A binder to this site on 4a-hydroxytetrahydrobiopterin dehydratase, from a Flavobacteriaceae bacterium, faces two kinds of chemistry side by side: glutamates that are costly to take out of water, and a patch of aliphatic and aromatic side chains.

The target sequence is: MTLYTSNTYAIALEEAAEHWHWLNGALNAEFLFLDFKEAFAFMQQVANLAENHQHHPDWQNIYNKVQIRLHTHDQKAVTDLDIELAKSISALYEKLISAKI

The starting nanobody is: EVQLVESGGGLVQAGGSLRLSCAASGSISTYLASRWYRQAPGKQRELVASISDTGIIYYVDSVKGRFTISRDNAENTLYLQMNSLKPEDTAVYYCWDRRYGRGPYIYWGQGTQVTVSS

The two are predicted to dock like this:
């Protein structure tokens, strides 16, 4: 299991790095949608990803905004689990915004 | 409504350099991310580089070390400095901009042709 730092996480995320920031030892992202229904539908799909990965986010929703924080609690670090889930979430988001074009 | 206008394309010899600009104009909205895409004849449009509102940058492997993406937030202008150009860099280059307000808005420029002769 690889542990990541504020200097190594972005390279591991590749194109997904655009969405994620290092803050307080975790990966953080904010996703914006047209309205609450779209934000919640995104959250439902992220929940499926989290179950498939067996790794779950610390997150909240405020109207059209979904804020997601990823870290591996029992390692007190950002690990491959966080990187892989972050990449999956970013890919999901990119698919959703591309369909609206 | 945001309009994106690319400039700086043209014909250049292999090994040469070009600097593309993409100026954003129109209604005020909060900037989230910008990207350069390119499309060569008969190929799918591909991501070249991206830069986020916090300055996180990504390059595809084929341009790393040769291209530099940057943004002047005060002028709402995205740049792509292209050095050591190769014939395979020949494409129409598009800027892409993502902003928010009441939702995620994506804007495309109309494109600027870059042609690299051998």
């Amino acid at each position: 299991m690889t542990l990541y730092t504020s200097n190594t996480y972005a390279i591991a995320l590749e194109e997904a790095a655009e969405h994620w920031h290092w803050l307080n030892g975790a990966l953080n992202a904010e996703f914006l949608f047209l309205d609450f229904k779209e934000a919640f539908a995104f959250m439902q799909q992220v929940a499926n990803l989290a179950e498939n990965h067996q790794h779950h986010p610390d997150w909240q929703n405020i109207y059209n905004k979904v804020q997601i924080r990823l870290h591996t609690h029992d390692q007190k670090a950002v690990t491959d689990l966080d990187i892989e889930l972050a990449k999956s979430i970013s890919a999901l988001y990119e698919k959703l915004i591309s369909a609206k074009i | 409504e945001v309009q994106l206008v690319e400039s700086g394309g043209g014909l250049v010899q292999a090994g040469g350099s070009l600097r593309l600009s993409c100026a954003a104009s129109g209604s005020i909205s909060t900037y989230l991310a910008s990207r350069w895409y390119r499309q060569a004849p008969g190929k799918q449009r591909e991501l070249v580089a991206s830069i986020s509102d916090t300055g996180i940058i990504y390059y595809v492997d084929s341009v790393k070390g040769r291209f530099t993406i940057s943004r002047d937030n005060a002028e709402n202008t995205l740049y792509l400095q292209m050095n050591s150009l190769k014939p395979e860099d020949t494409a129409v280059y598009y800027c892409w901009d993502r902003r928010y307000g009441r939702g995620p808005y994506i804007y495309w420029g109309q494109g600027t042709q870059v042609t690299v002769s051998s």

Structures and binding outcomes alike are computed here, not measured. Numbering runs sequentially along each chain and follows no antibody scheme, and every mutation is in the binder.

At the outset, the binder's CDR1 and CDR2 face the acidic stretch from target E14 to E18, while CDR3 lies across target L32, F33, Y93, I97 and I101.

The first trial combines R35->V, Y100->E and G103->L. In CDR1, R35 forms salt bridges with target E18 and E94; in CDR3, Y100 rests on target L32 and G103 grazes L34. The prediction flags this variant as probably looser than the starting design. No reliable pose emerges, though removing a cation and adding an acid plausibly suits these glutamates poorly.

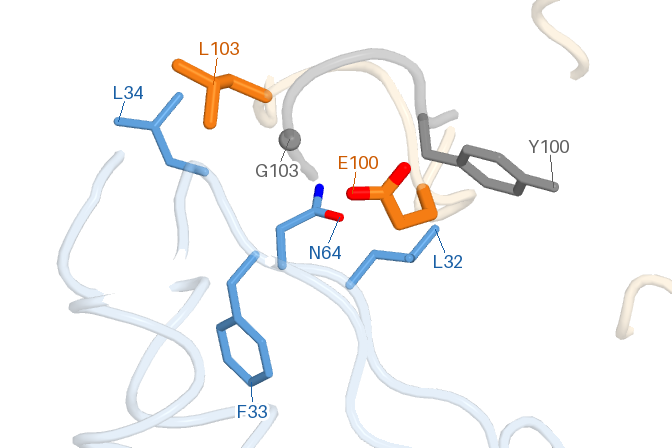
Y100->E and G103->L on the earlier pose, with old side chains gray, new ones orange, and target L32, F33 and L34 blue. Each close-up shows one of several predicted models, with close polar atoms joined by dashes; only those that persist from model to model count as bonds in the text.

Next come T54->V, W96->Y and I106->V. T54 has no steady partner, W96 brushes target E18, and I106 lies against target I97 and I101. Benchmarked against the current lead, still the starting design, the variant ranks lower for predicted binding. Its placement is uncertain, leaving the cause open.

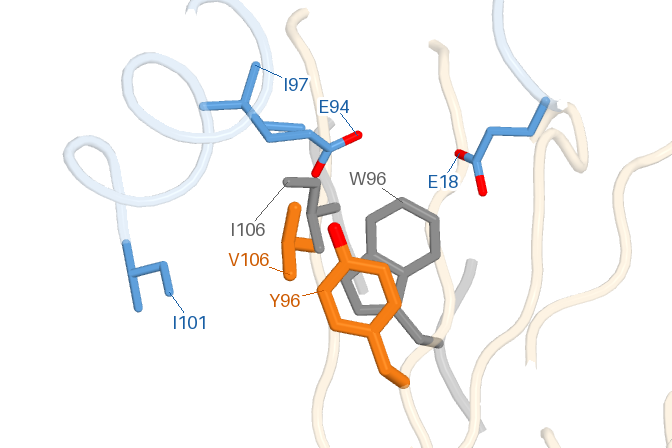
I106->V and W96->Y with target E18, E94, I97 and I101.

In CDR3, R98->K replaces a hydrogen-bond partner of target Y93, and Y105->R changes a residue without consistent contacts. Together they are predicted to make the nanobody bind far worse. The model cannot place it reliably, but extra positive charge alone appears insufficient.

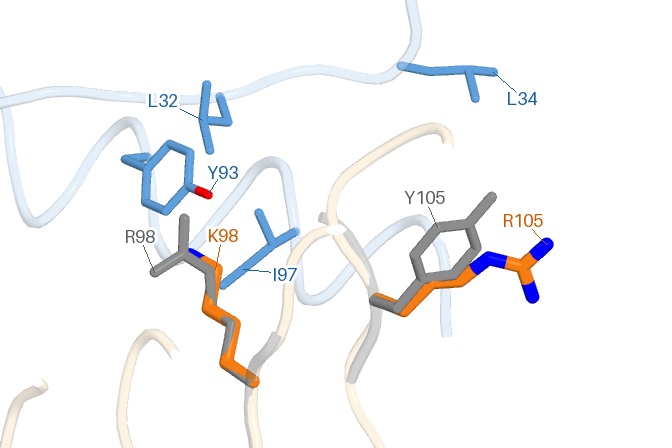
R98->K and Y105->R on the earlier pose, near target Y93 and I97.

I56->M, Y58->L and I106->L alter three packing residues: I56 touches target A17, Y58 touches E14 and E15, and I106 touches I97 and I101. Compared with the current lead, this binder shows a large loss of predicted affinity. Its pose is unresolved; since all three replacements are hydrophobic, shape probably matters too.

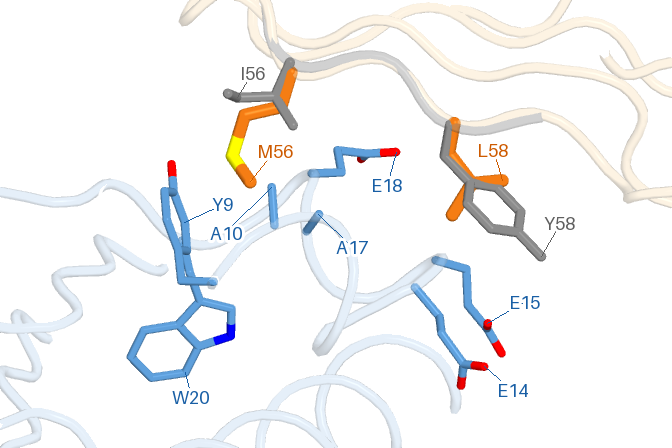
Y58->L and I56->M on the earlier pose, beside target E14, E15 and A17.

S52->P and Y58->Q both fall in CDR2, where S52 sits against target E18 and Y58 against E14 and E15. The pair is flagged as probably much looser than the current lead. There is no dependable structure, but proline could distort the loop, and glutamine gives up a flat packing face.

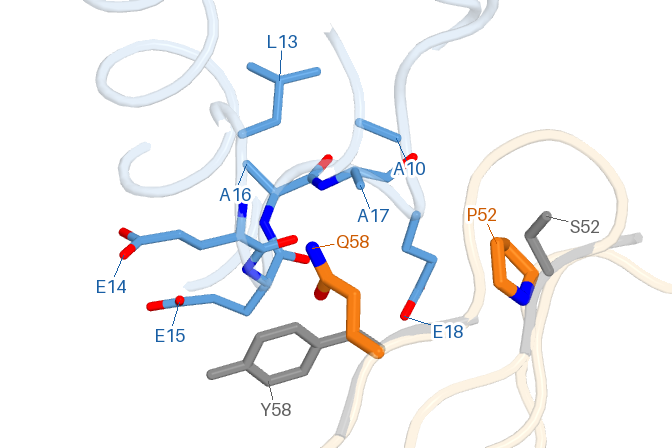
Y58->Q and S52->P on the earlier pose, beside target E14, E15 and E18.

The next trial pairs Y31->F, at a CDR1 position without steady contacts, with S52->L, against target E18. The variant ranks far below the current lead for predicted binding. Leucine may crowd the glutamate, although no trustworthy pose confirms this.

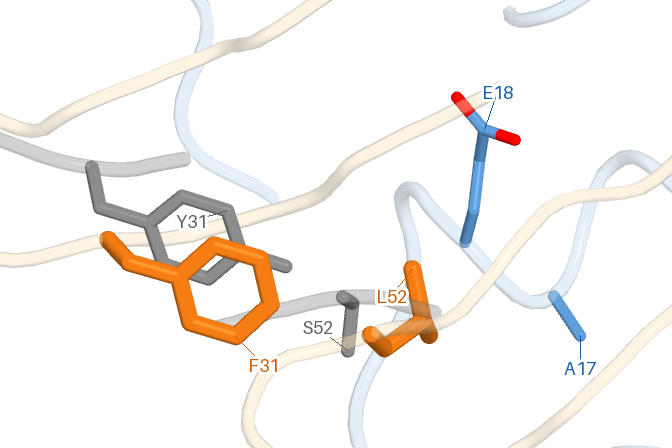
S52->L and Y31->F with target A17 and E18.

S50->Y alone enlarges a CDR2 residue that only skims target E18. In the model, it makes the nanobody bind far worse. No clear pose results; my inference is that a ring does not fit here.

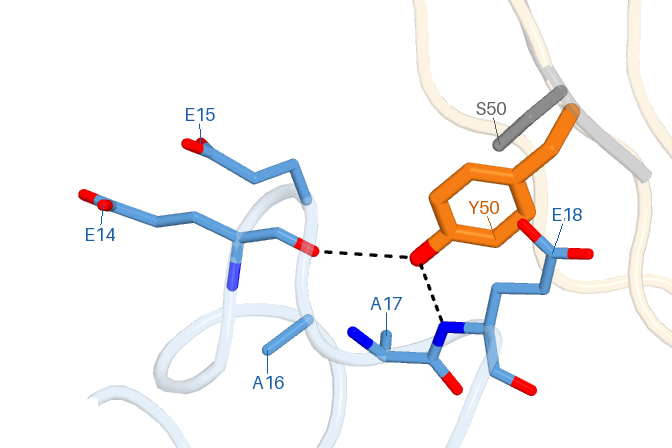
S50->Y beside target E14 through E18.

Y58->F and Y100->F each remove a hydroxyl, from the rings lying on target E14 and E15 and on target L32, respectively. Compared with the current lead, this binder shows a large gain in predicted affinity, and both mutations are carried forward. F58 keeps its partners and F100 adds target F33. The pose shifts: binder R98 reaches target I97, binder P104 replaces I106 against target I101, and binder Y105 hydrogen-bonds to the backbone of target L34. Plain phenyl rings may be cheaper to bury, though neither mutation is tested alone.

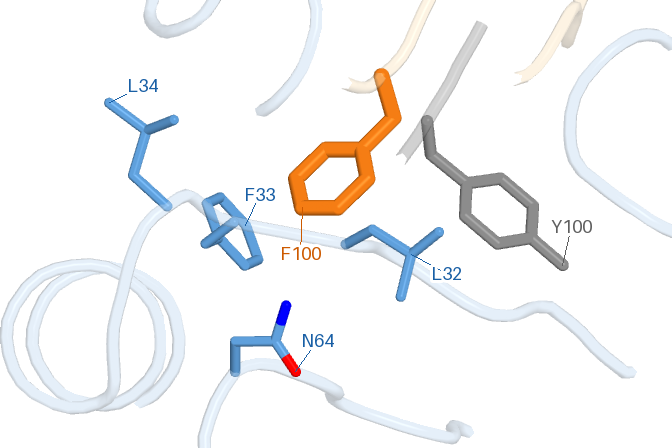
Y100->F with target L32, F33 and L34.

R35->K, F58->I and Y105->W follow. R35 bridges target E18 and E94, and F58 covers E14 and E15. Y105 now touches target F33, I97 and K100 and hydrogen-bonds to E38 and the L34 backbone. The set is flagged as probably much looser than the current lead. With no settled pose, I can only suspect that keeping charge and hydrophobicity fails to preserve the geometry.

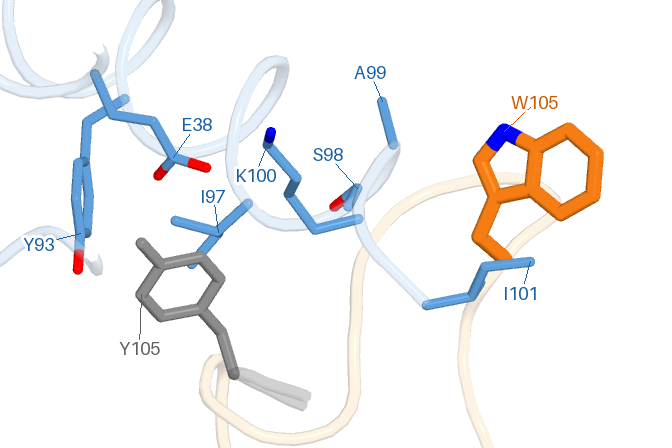
Y105->W on the earlier pose, near target E38, I97 and K100.

G101->W puts a bulky ring on a CDR3 glycine that grazes target L34. Benchmarked against the current lead, it ranks lower for predicted binding. The tryptophan finds no steady partner. Binder I106 regains target I101 as P104 loses it, and the hydrogen bonds to target Y93 and the L34 backbone disappear, suggesting a disturbed loop.

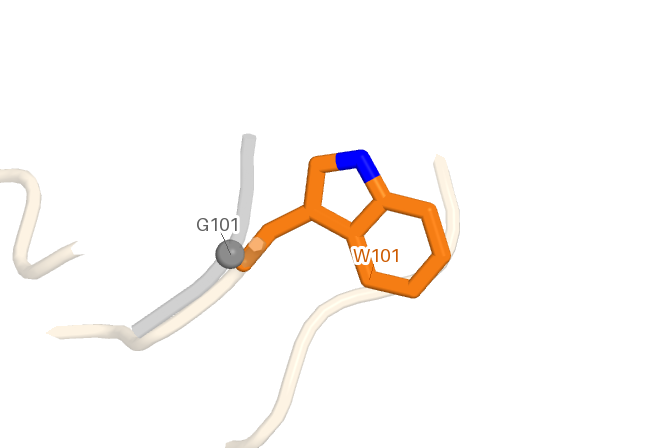
G101->W, with no target residue near enough to draw.

T54->H changes a CDR2 residue that makes no lasting contact. It is predicted to make the nanobody bind better, and joins the current lead. H54 packs against target H21, plausibly extending the interface beyond threonine's reach. CDR3 contacts also rearrange, with binder I106 taking over target I101 from P104.

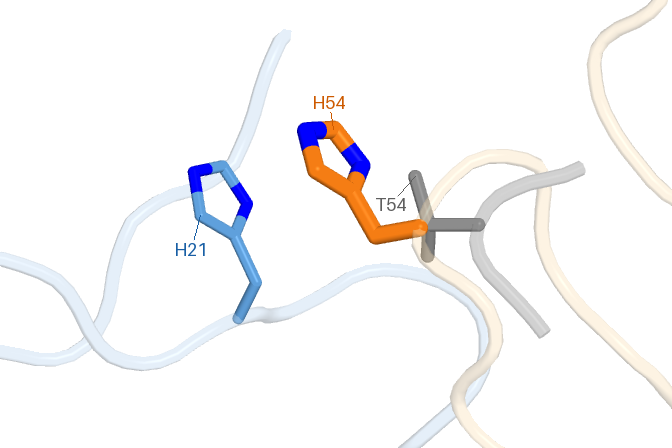
T54->H beside target H21.

H54->S, F58->Y and F100->Y remove the ring against target H21 and restore hydroxyls to the rings on target E14 and E15 and on L32 and F33. Relative to the current lead, the binder shows a large loss of predicted affinity. It has no reliable pose, but the result fits with undoing both earlier gains.

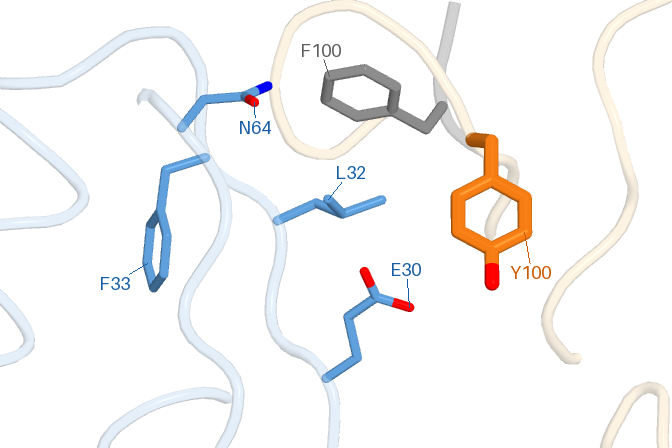
F100->Y with target L32, F33 and N64.

S29->F and D53->S, at positions without steady contacts, come with P104->Y, where proline now rests on target L34. The trio is flagged as probably tighter than the current lead, and all three are kept. Y104 packs against target F33, L34, I97 and K100 and hydrogen-bonds to E38 and the L34 backbone. Binder R98 trades target Y93 for a salt bridge to E94, and binder I56 reaches target H21. The tyrosine offers a plausible explanation, but its contribution is not isolated.

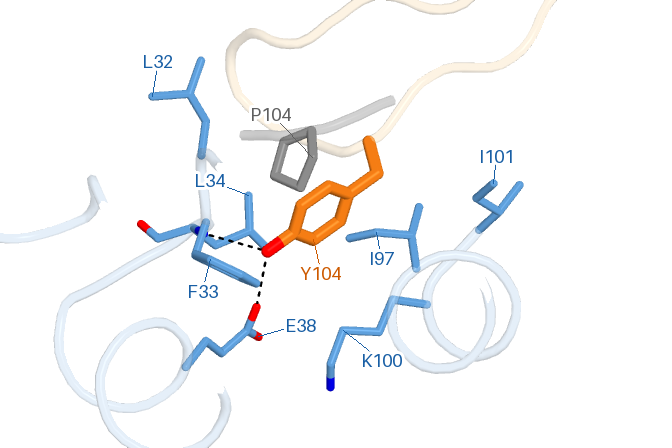
P104->Y among target F33, L34, E38, I97 and K100.

A33->N enlarges a CDR1 residue against target E18, while Y104->F strips the hydroxyl from the residue bonded to target E38 and L34. The variant ranks far below the current lead for predicted binding. N33 hydrogen-bonds to target E18, but F104 loses both bonds and settles against target L32, Y93 and I97. Either lost anchoring or crowding at E18 could be responsible.

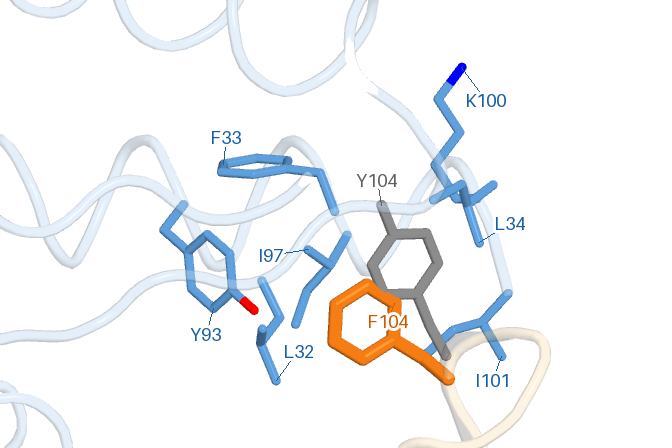
Y104->F with target L32, L34, Y93 and I97.

A33->V, S52->F and I56->F add bulk where A33 and S52 meet target E18 and I56 meets A17 and H21. They are predicted to make the nanobody bind far worse. No dependable pose is found; the fit around E18 may be too close for larger residues.

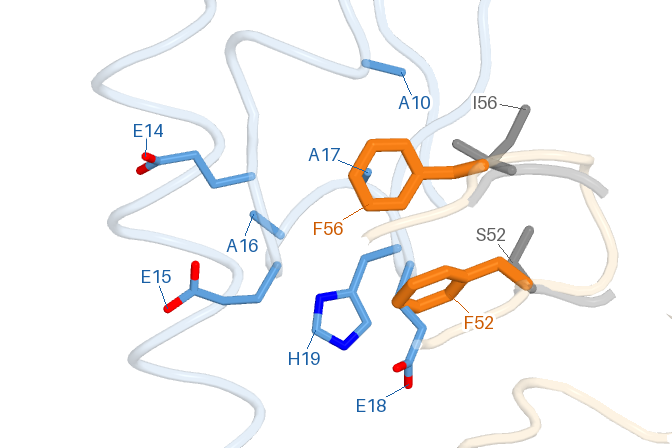
I56->F and S52->F on the earlier pose, beside target A17 and E18.

R98->N alone shortens and neutralizes a side chain now bridging target E18 and E94. Compared with the current lead, the binder shows a large loss of predicted affinity. N98 holds no steady contact, the pose shifts, and binder Y104 loses target F33 and its bond to the L34 backbone. The arginine probably both offsets the acids and positions CDR3.

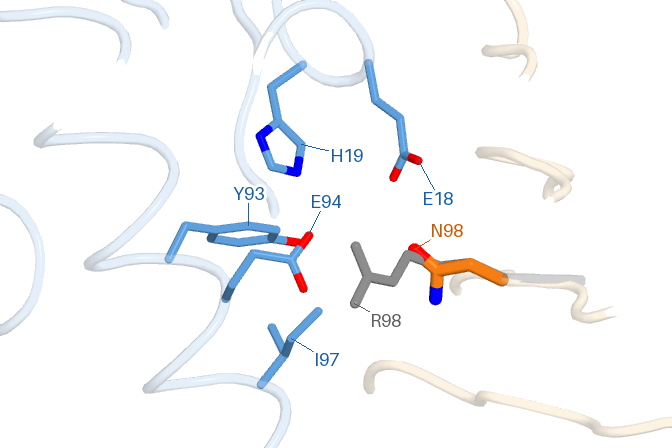
R98->N with target E18, Y93 and E94.

F58->Y adds a hydroxyl by target E14 and E15, and Y104->V removes the ring spanning target F33, L34, I97 and K100. The pair is flagged as probably looser than the current lead. Y58 keeps the same partners, whereas V104 touches only target I97, so lost packing and hydrogen bonds likely contribute.

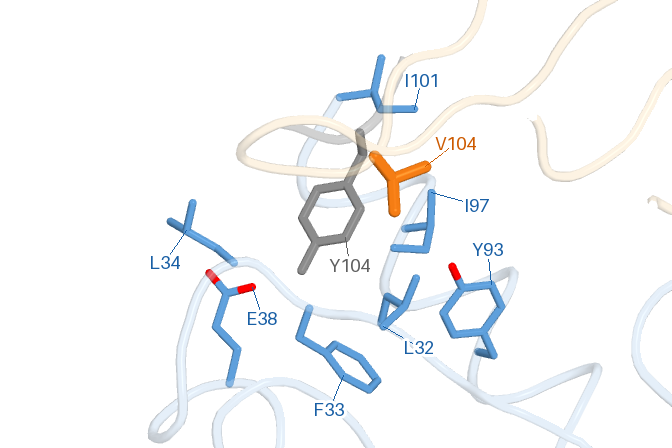
Y104->V with target F33, L34, E38 and I97.

F58->H and F100->I replace the rings on target E14 and E15 and on target L32, F33 and L34. Benchmarked against the current lead, the variant ranks far lower for predicted binding. H58 has no steady partner, I100 moves to target H21, and binder H54, I56 and R98 each lose a contact. The two phenylalanines may jointly hold the binder in register.

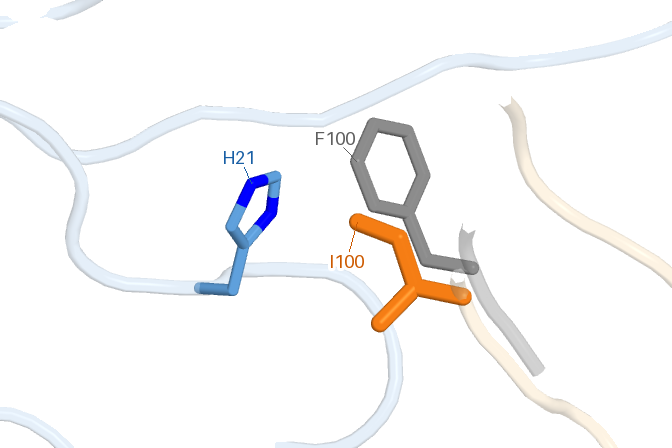
F100->I near target H21, with the old binder laid onto the new pose.

The best design overall carries S29->F, D53->S, T54->H, Y58->F, Y100->F and P104->Y. It has a confidently modelled interface and is predicted to bind far better than the start.

Its sequence is: EVQLVESGGGLVQAGGSLRLSCAASGSIFTYLASRWYRQAPGKQRELVASISSHGIIFYVDSVKGRFTISRDNAENTLYLQMNSLKPEDTAVYYCWDRRFGRGYYIYWGQGTQVTVSS

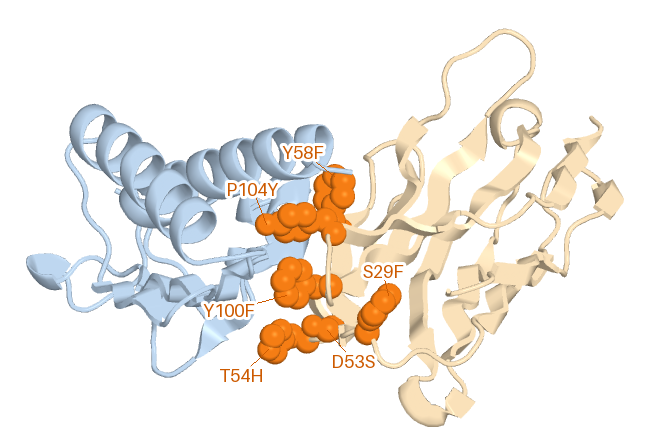
The final complex, with the target pale blue, the binder pale orange and mutated side chains as orange spheres.

For the acidic part of this target, the predictions favor arginines at binder positions 35 and 98, both pairing with target E18 and E94, although only 98 is tested alone. They favor small residues nearby at binder positions 33, 50 and 52. Along CDR2, they favor phenylalanine at 58 over target E14 and E15, isoleucine at 56 against A17, and histidine at 54 against H21.

For the hydrophobic patch, they favor phenylalanine at binder position 100 across target L32 to L34, and tyrosine at 104, which combines packing with hydrogen bonds to target E38 and the L34 backbone. Binder I106 covers target I101, while binder F29 and S53 have no demonstrated role. The changes to avoid, mostly judged from combined mutations, are added bulk around target E18, loss of either arginine, aliphatic or polar replacements for the contacting rings, and tryptophan in place of binder G101.